# Side-chain preferences at an antibody interface with RnfH

## The starting design and its footprint

The starting design is an antibody Fv that lies across several loops and a short helical stretch of the bacterial protein RnfH. All structures and effects described here are computed rather than measured, with each effect judged by comparing predicted interfaces.

Target sequence: MISIIIAYSTPEKQVEIPLTVEESCTLVVAVKRSGILQQFPEINLSQAIVGIHNKRTALDAGLRDGDRIEIYRPLTMDPKQARLLRAKRGKIRRMVRGEAG

Starting design: VH: DVQLQESGPSLVKPSQTLSLTCSVTGDSITRGRWSWIRKFPGNRLEYMGFVSDSGYAFYNPSLKSRISITRDTSKNQYYLDLNSVTTEDTATYYCANRSFDYWGQGTLVTVSA VL: DIVLTQSPATLSVTPGNSVSLSCRASQSIDNVLHWYQQKSHESPRLLIKYAKDRVSGIPSRFSGSGSGTDFTLSINSVETEDFGMYFCQQRYTMPSTFGGGTKLEIK

A model of the two together, with the target as the first chain:
């Protein structure tokens, strides 16, 4: 079992949901088990930007103990957050191959 | 430039242990997850399991009492051991990386008396 | 386990014609479905990831669509090198599972 955090931020509020999952759990399943999609129905995972440690990450990514999964609201993303994420997207293909983590 | 290659015996007797090696070049097995998959006669694919960069191993529940996946990071190799094989374990065995964009060429293992 | 059902089992086509291959999941898997080609005596080759994202180097005549439970691989203007087996895979939950395959053969 590993301990992770699912995080979602809006201009009004930040939400962090801790949960414990099996080590084989995928990112997408962890997000769904957290209940965050029911709490924030505007999140569409097929269109969302999801990251671990400020790096864009695939929905079937593996997880490590202590991972903080961040969900960004793509249509209303804060301009500062969008600039930061774009700057970090650059040459990160090598890290994505390593399952972000 | 990542390459994976399976090696091991092509013939194993029933009740013995099937042991295979995957040799990886062009990437380090200390990062990510490294998988075993097999294809039975008749083209059915089965995901067998993985070993992770932390040494954690996941096994398909269908195989859990018989399977072991281990690694040797100094050799950049990971291994499959399948105990107590039967003729039903006759298959082509593949190793693959986490994203499945790199596969080994496969090795046919026949289980026969 | 998530079951993937591929249809048809065999598809005969004359080169130059277009085809569509189906993959259905036993539950929603969002877009976490991948497509592979496997020719005789070769390892599987990843064609499409995340339902619709063509892998670098894959010809544009290959395309994928769908989400949730129903997915399609399309091949526009089939070429002779396209004949072989096609598999779908889900990586939504572990264990990952594969469909039973569609054999694409010359008519």
């Amino acid at each position: 079992m590993i301990s992770i955090i699912i995080a979602y931020s809006t201009p009004e509020k930040q939400v962090e949901i801790p949960l414990t999952v099996e080590e084989s759990c995928t990112l997408v399943v962890a997000v769904k088990r957290s209940g965050i999609l029911q709490q924030f129905p505007e999140i569409n995972l097929s269109q969302a930007i999801v990251g671990i440690h400020n790096k864009r990450t695939a929905l079937d990514a593996g997880l490590r103990d202590g991972d903080r999964i961040e969900i960004y609201r793509p249509l209303t993303m804060d301009p500062k957050q969008a600039r930061l994420l774009r700057a970090k997207r650059g040459k990160i293909r090598r890290m994505v191959r390593g399952e972000a983590g | 430039d990542v390459q994976l290659q399976e090696s091991g015996p092509s013939l194993v007797k029933p009740s013995q242990t099937l042991s295979l090696t995957c040799s990886v070049t062009g990437d380090s097995i200390t990062r990510g997850r490294w998988s075993w998959i097999r294809k039975f006669p008749g083209n059915r694919l089965e995901y067998m399991g993985f070993v992770s960069d932390s040494g954690y191993a996941f096994y398909n529940p269908s195989l859990k009492s018989r399977i072991s996946i281990t690694r040797d990071t100094s050799k950049n190799q990971y291994y499959l051991d399948l105990n107590s094989v039967t003729t039903e374990d006759t298959a082509t065995y593949y190793c693959a990386n986490r994203s499945f964009d790199y596969w080994g060429q496969g090795t046919l293992v026949t289980v026969s008396a | 386990d998530i079951v993937l059902t591929q249809s048809p089992a065999t598809l005969s086509v004359t080169p130059g014609n277009s085809v569509s291959l189906s993959c259905r999941a036993s539950q929603s898997i969002d877009n976490v479905l991948h497509w592979y080609q496997q020719k005789s005596h070769e390892s599987p080759r990843l064609l499409i990831k995340y339902a619709k994202d063509r892998v670098s180097g894959i010809p544009s005549r290959f395309s994928g669509s769908g989400s949730g439970t129903d997915f399609t691989l399309s091949i526009n203007s089939v070429e002779t090198e396209d004949f072989g087996m096609y598999f779908c895979q889900q990586r939504y939950t572990m264990p990952s599972t594969f469909g039973g395959g569609t054999k694409l053969e010359i008519k």

Binder residues carry the prefix H: or L: for the heavy or light chain, and residues without a prefix belong to the target. Numbering runs sequentially along each chain and follows no antibody scheme.

The heavy chain covers the loop containing E23 and S24. H:R33 hydrogen-bonds to the E23 backbone, H:Y56 rests against E23, and H:F58 meets S24, as does L:M94 from the light chain. H:D53 forms a salt bridge with R64, while H:R98 reaches both the D60 backbone and E99.

The light chain surrounds D60 with L:V32, L:H34, L:Y50 and L:R91. It also meets the helix, where L:Y92 lies against V28, V29 and K32, and L:D30 pairs with K32. Each variant is made from, and compared with, the parent sequence, meaning the best design up to that point.

## CDR-H2 and the E23–S24 loop

The first variant is H:D27Y + H:D53N + L:M94Q. In the parent, H:D27 has no steady target contact, H:D53 pairs with R64, and L:M94 leans on S24. The combination is predicted to be deleterious. The variant cannot be placed reliably on the target, so its contacts are unknown. Asparagine keeps the shape of aspartate without its charge, which may weaken the attraction to R64, although the other two changes could also contribute.

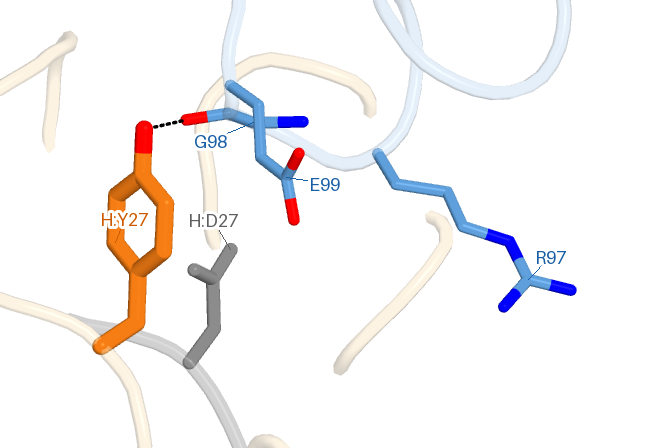
H:D27Y is shown near R97, G98 and E99, with the old side chain in gray, the new one in orange and target residues in blue. The close-ups each come from a single predicted structure, whose polar contacts are dashed; the description keeps to bonds found in a majority of the models.

H:R31S + H:Y56W shortens an arginine that makes no consistent contact and enlarges the ring resting on E23. The result is a predicted loss, again without a dependable pose. Tryptophan is aromatic but bulkier than tyrosine and lacks its hydroxyl, so it may fit this loop poorly. An indirect role for H:R31 cannot be excluded.

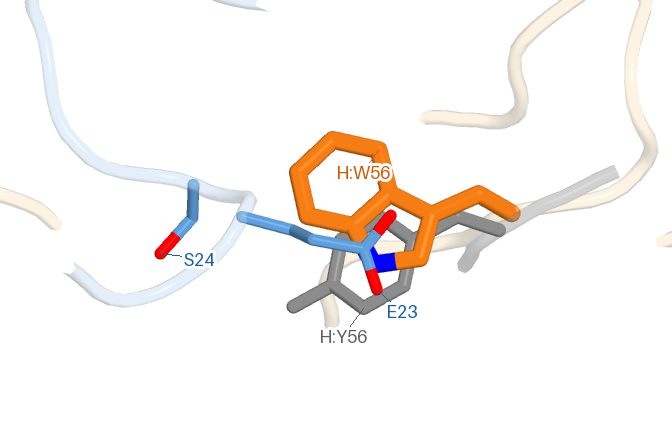
H:Y56W is shown beside E23 and S24, with the variant laid onto the parent's pose.

In H:G32D + H:Y56V + L:H34S, the residues replaced are a glycine that grazes G98, the tyrosine against E23, and a histidine hydrogen-bonded to D60. This variant is predicted to destabilize the complex severely, and no clear binding mode emerges. Valine offers much less surface than tyrosine, and serine is probably too short to reach D60, so both chains may lose a foothold at once.

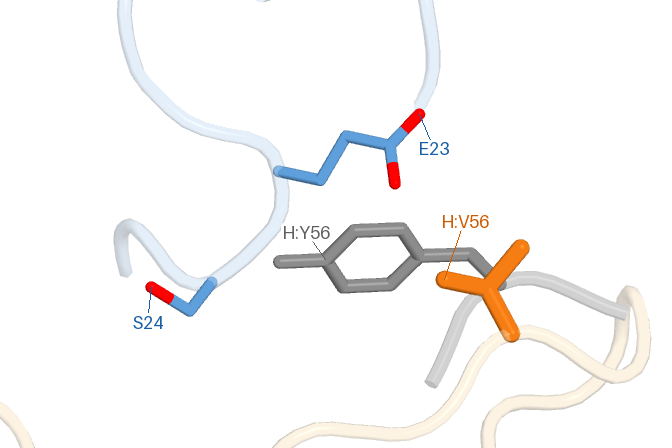
H:Y56V is shown with target residues E23 and S24.

## The light-chain pocket around D60

H:Y56A + L:R91K removes the ring from E23 and alters the arginine that lies against D60 and forms a salt bridge with it. A large predicted loss follows, with the pose left unresolved. Lysine preserves the positive charge but lacks the flat guanidinium group with which arginine can engage both oxygens of a carboxylate. That difference may matter here, though the alanine could also account for the loss.

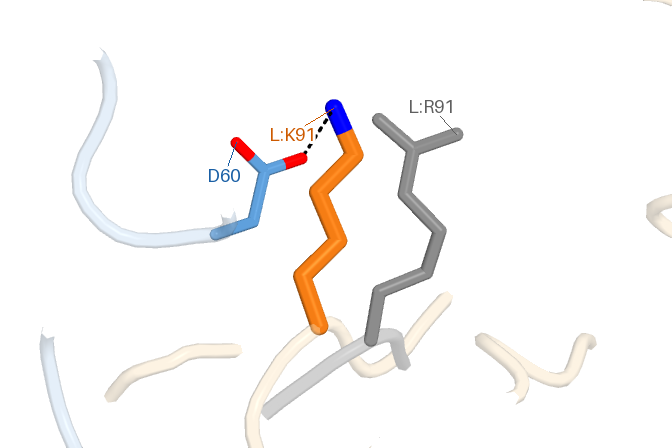
L:R91K is shown next to target residue D60.

The pair H:Y56T + L:H34D again replaces the tyrosine beside E23 and the histidine bonded to D60. By the score it is far inferior to the parent, and its placement is uncertain. An aspartate at L:34 would face another carboxylate, plausibly turning a hydrogen bond into repulsion, while threonine is unlikely to cover E23 as a ring does.

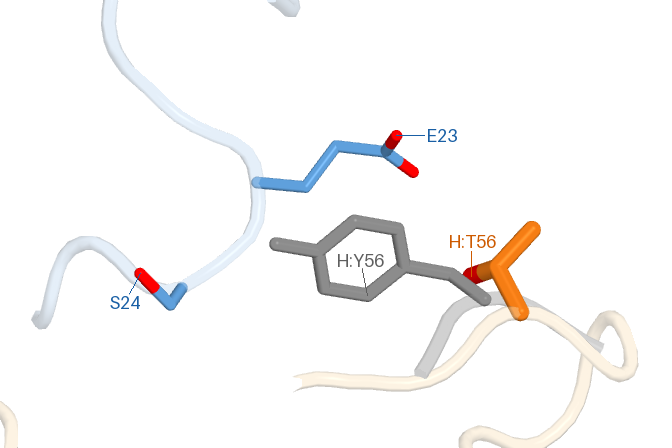
H:Y56T is shown near E23 and S24, with the variant superimposed on the parent's pose.

H:G32S + L:Y50N + L:Y92N changes the glycine near G98 and two light-chain tyrosines. L:Y50 contacts A58 and D60 and hydrogen-bonds to the latter, whereas L:Y92 covers V28, V29 and K32 and bonds to T26 through its backbone. The set is predicted to be strongly deleterious, and it yields no trustworthy complex. Asparagine can form hydrogen bonds, but it is small and polar, and probably a poor substitute for a ring over the two valines or alongside D60.

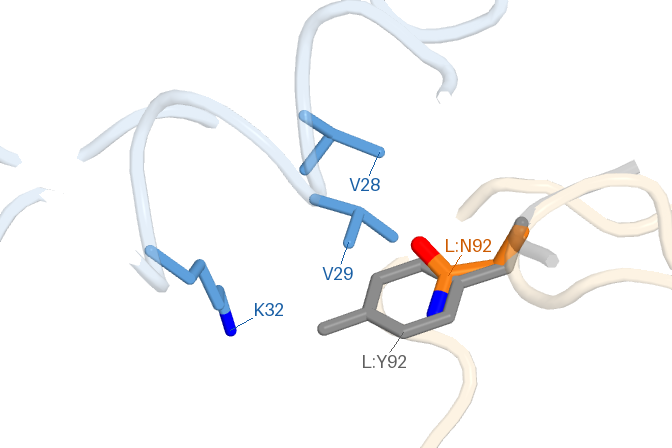
L:Y92N is shown with V28, V29 and K32, with the variant placed in the parent's pose.

With H:R33L + H:Y56F + L:R91I, the changes fall on the hydrogen bond to the E23 backbone, the ring against E23, and the salt bridge to D60. The predicted loss is large, and the Fv finds no well-defined position. Neither leucine nor isoleucine can supply the polar side-chain interactions of arginine, which is a likely explanation. The mild change to phenylalanine cannot be judged in such company.

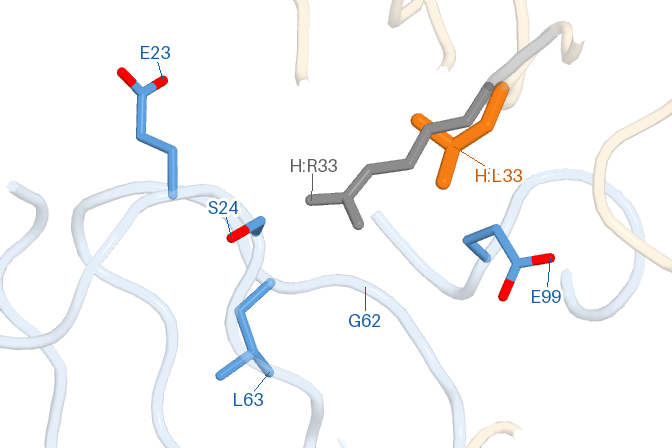
H:R33L is shown among E23, S24, G62, L63 and E99, with the variant overlaid on the parent's pose.

H:Y56I + L:Y50N exchanges the tyrosine on E23 and the tyrosine on A58 and D60. Together they are predicted to destabilize the complex markedly, leaving no reliable contacts to inspect. Isoleucine is hydrophobic but branched rather than flat, and asparagine has much less reach than tyrosine. Either could loosen the fit, and the pair does not reveal which matters more.

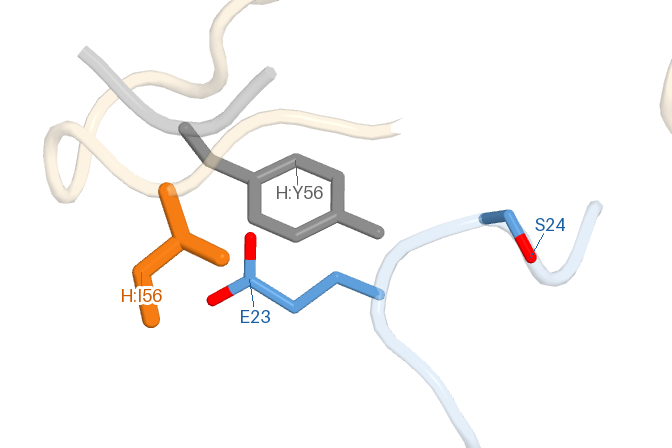
H:Y56I is shown alongside E23 and S24.

## Charged residues facing R64, K32 and the D60 backbone

H:D53F + H:N97D replaces the acidic partner of R64 and adds a charge at a CDR-H3 position with no steady target contact. The variant is inferior by the score, and its pose is indeterminate. Phenylalanine cannot form the salt bridge, so this result, like that with H:D53N, is consistent with R64 favoring an acidic neighbor. The new aspartate may have its own effect on CDR-H3.

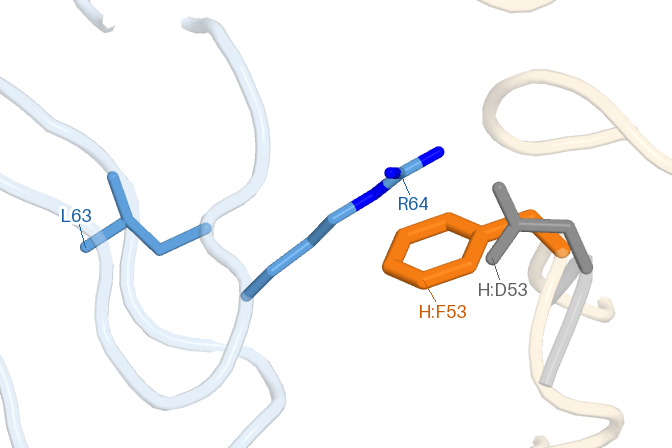
H:D53F is shown near L63 and R64.

In H:D27N + H:S99T + L:D30Q, neither heavy-chain residue has a persistent contact in the parent, while L:D30 forms the salt bridge with K32. The combination is predicted to be beneficial and becomes the parent sequence. H:N27 and H:T99 still make no steady contact, and L:Q30 brushes V28, K32, L45, S46 and L59. A longer, neutral side chain may suit this partly hydrophobic patch better than aspartate, but such light contacts do not fully explain the gain, and no single change can be credited.

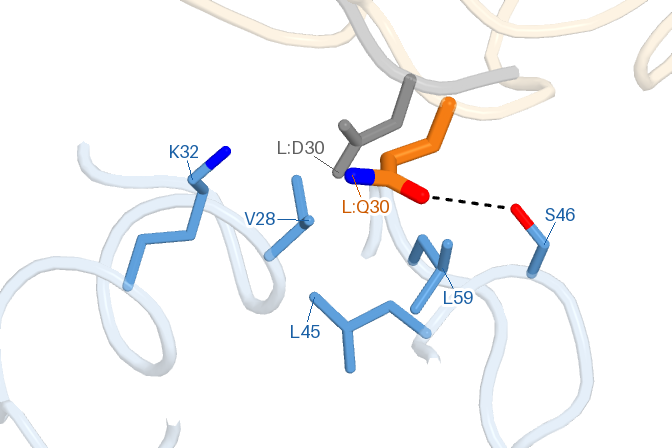
L:D30Q is shown with V28, K32, L45, S46 and L59.

H:R98M + L:T93S alters an arginine that, in the new parent, hydrogen-bonds to the D60 backbone, together with a threonine that just reaches V29. The pair gives a predicted gain, and both changes are carried forward. H:M98 makes only glancing contact with D60, A61 and G62, L:S93 skims T26 and V29, and L:Q30 now settles against K32. The arginine's hydrogen bond thus appears dispensable. Methionine may be easier to bury near H:R33 and L:R91 than another positive charge, although the contacts alone do not establish a cause.

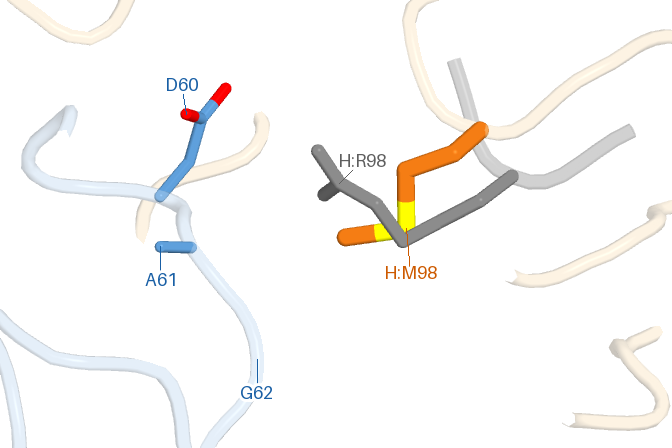
H:R98M is shown beside D60, A61 and G62.

## Aromatic contacts and their neighbors

L:Y50M + L:M94E replaces the tyrosine that contacts A58 and bonds to D60, along with the methionine against S24. These changes are predicted to be highly deleterious. L:M50 lies against L59 instead, with no hydrogen bond to D60, and L:E94 only grazes E22 and S24. The loss may reflect weaker engagement of D60, the arrival of a negative charge near the acidic E22 and E23, or both.

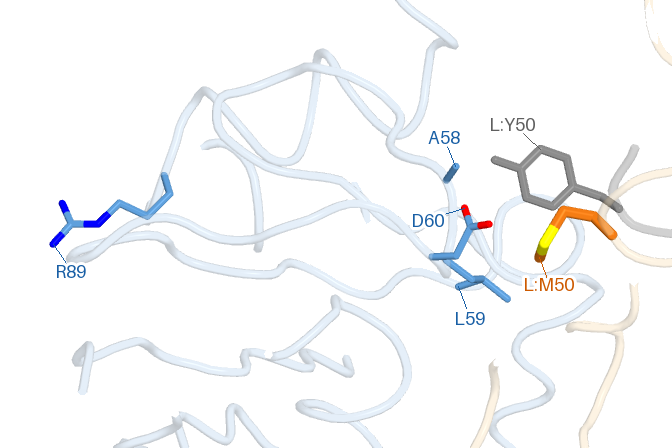
L:Y50M is shown with A58, L59, D60 and R89.

H:F58H + L:Y92E changes the ring on S24 and the tyrosine that covers V28 and V29 and bonds through its backbone to T26. The variant is far inferior by the score. Its pose shifts, although H:H58 still meets S24. L:E92 keeps the T26 bond and the V28 contact and gains a salt bridge with K32, but loses V29. An exposed ion pair probably does not repay the loss of aromatic cover over the valines, and the more polar histidine may add to the cost.

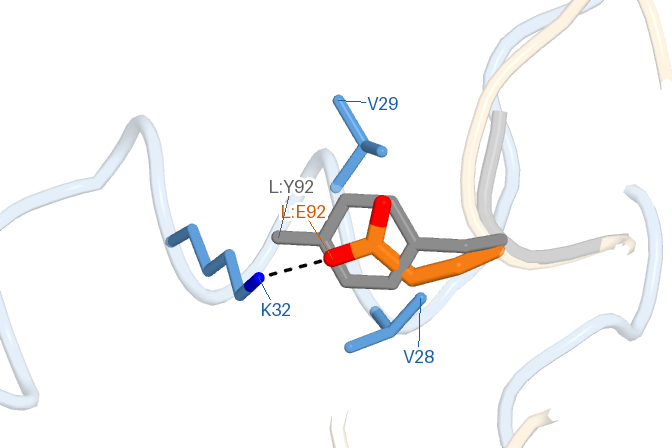
L:Y92E is shown against V28, V29 and K32.

H:S54E + H:Y56K + L:R91H involves a serine in slight contact with E23, the tyrosine now resting on both E23 and S24, and the arginine paired with D60. A large loss is predicted, and the complex has no credible pose. Glutamate at H:54 could repel E23, and histidine is shorter than arginine and mostly uncharged at neutral pH. Whatever attraction lysine might offer E23 is not enough to rescue the combination.

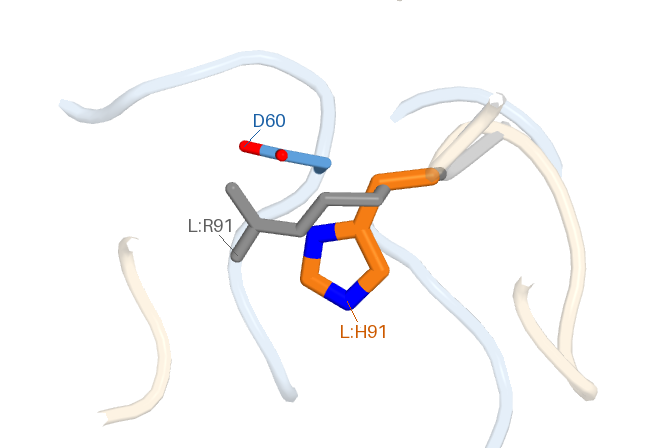
L:R91H is shown beside target residue D60.

## The flanks near L45 and L63

H:D53E + L:Q30L lengthens the acid paired with R64 and replaces a glutamine that now lies against K32 and hydrogen-bonds to S46. The pair is predicted to stabilize the complex and is adopted as the parent sequence. H:E53 keeps the salt bridge, L:L30 nestles against L45, and L:Y92 regains its contact with K32. Leucine against leucine plausibly buries nonpolar surface, while glutamate may reach R64 more comfortably. Their separate contributions are unknown.

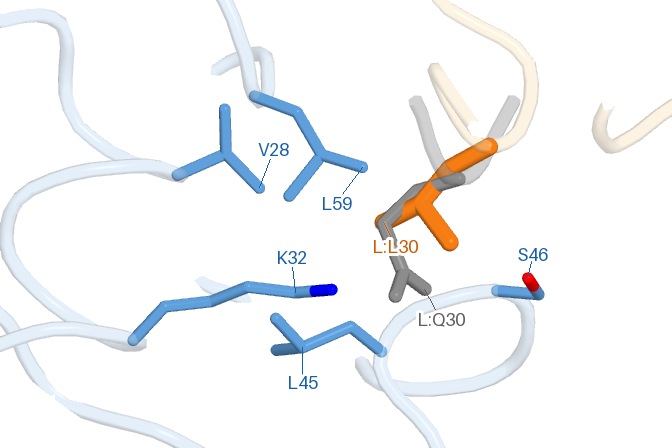
L:Q30L is shown among V28, K32, L45, S46 and L59.

H:R33I + L:L30P replaces the leucine against L45 and an arginine that, in this parent, contacts G62 and hydrogen-bonds to the backbones of E23 and L63. The outcome is a large predicted loss, with no reliable placement of the Fv. Isoleucine cannot donate those hydrogen bonds, so a link between two target loops is presumably lost. Proline may also distort CDR-L1 and fall short of L45.

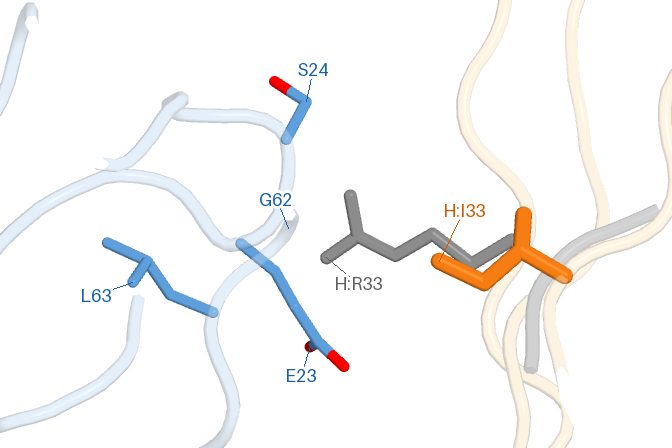
H:R33I is shown with E23, S24, G62 and L63, with the variant laid onto the parent's pose.

## The resulting complex

The best design overall is the parent produced by H:D53E + L:Q30L. Relative to the start it carries H:D27N + H:D53E + H:R98M + H:S99T + L:D30L + L:T93S. It is far superior to the starting design by the score, and its interface is predicted with confidence.

Final design: VH: DVQLQESGPSLVKPSQTLSLTCSVTGNSITRGRWSWIRKFPGNRLEYMGFVSESGYAFYNPSLKSRISITRDTSKNQYYLDLNSVTTEDTATYYCANMTFDYWGQGTLVTVSA VL: DIVLTQSPATLSVTPGNSVSLSCRASQSILNVLHWYQQKSHESPRLLIKYAKDRVSGIPSRFSGSGSGTDFTLSINSVETEDFGMYFCQQRYSMPSTFGGGTKLEIK

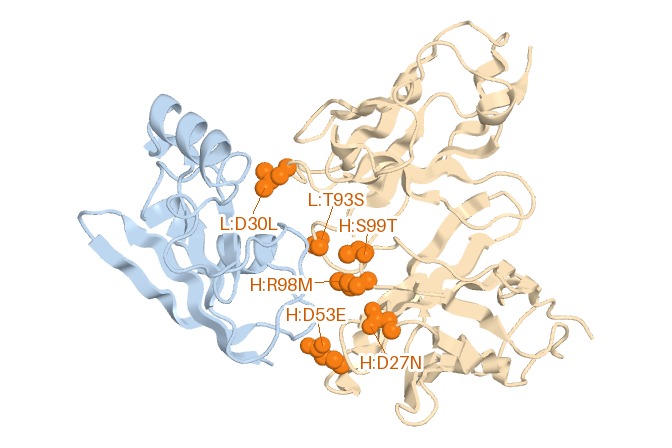
The whole final complex is shown with the target in pale blue, the binder in pale orange, and side chains that differ from the start as orange spheres.

## What RnfH asks of a binder

Because every variant combines changes, the preferences at individual positions are inferences. The predictions favor enclosing D60 with arginine at L:91, histidine at L:34 and tyrosine at L:50, supported by L:V32 against L59 and D60. Every variant that replaces one of the three polar partners is predicted to be much worse.

At the E23–S24 loop, they favor H:R33 bridging the backbones of E23 and L63, H:S54 hydrogen-bonding to E23, and close cover from H:F50, H:Y56, H:F58 and L:M94. No variant lacking tyrosine at H:56 matches its parent. R64 appears to want an acid at H:53, with glutamate in the best design.

Around the helix, the predictions favor tyrosine at L:92 over V28, V29 and K32, and leucine at L:30 against L45. A salt bridge to K32 seems unnecessary, as does a positive charge at H:98. They argue against shrinking the interface tyrosines, making H:33 or L:91 aliphatic, putting proline at L:30, and adding acidic side chains beside D60, E22 or E23.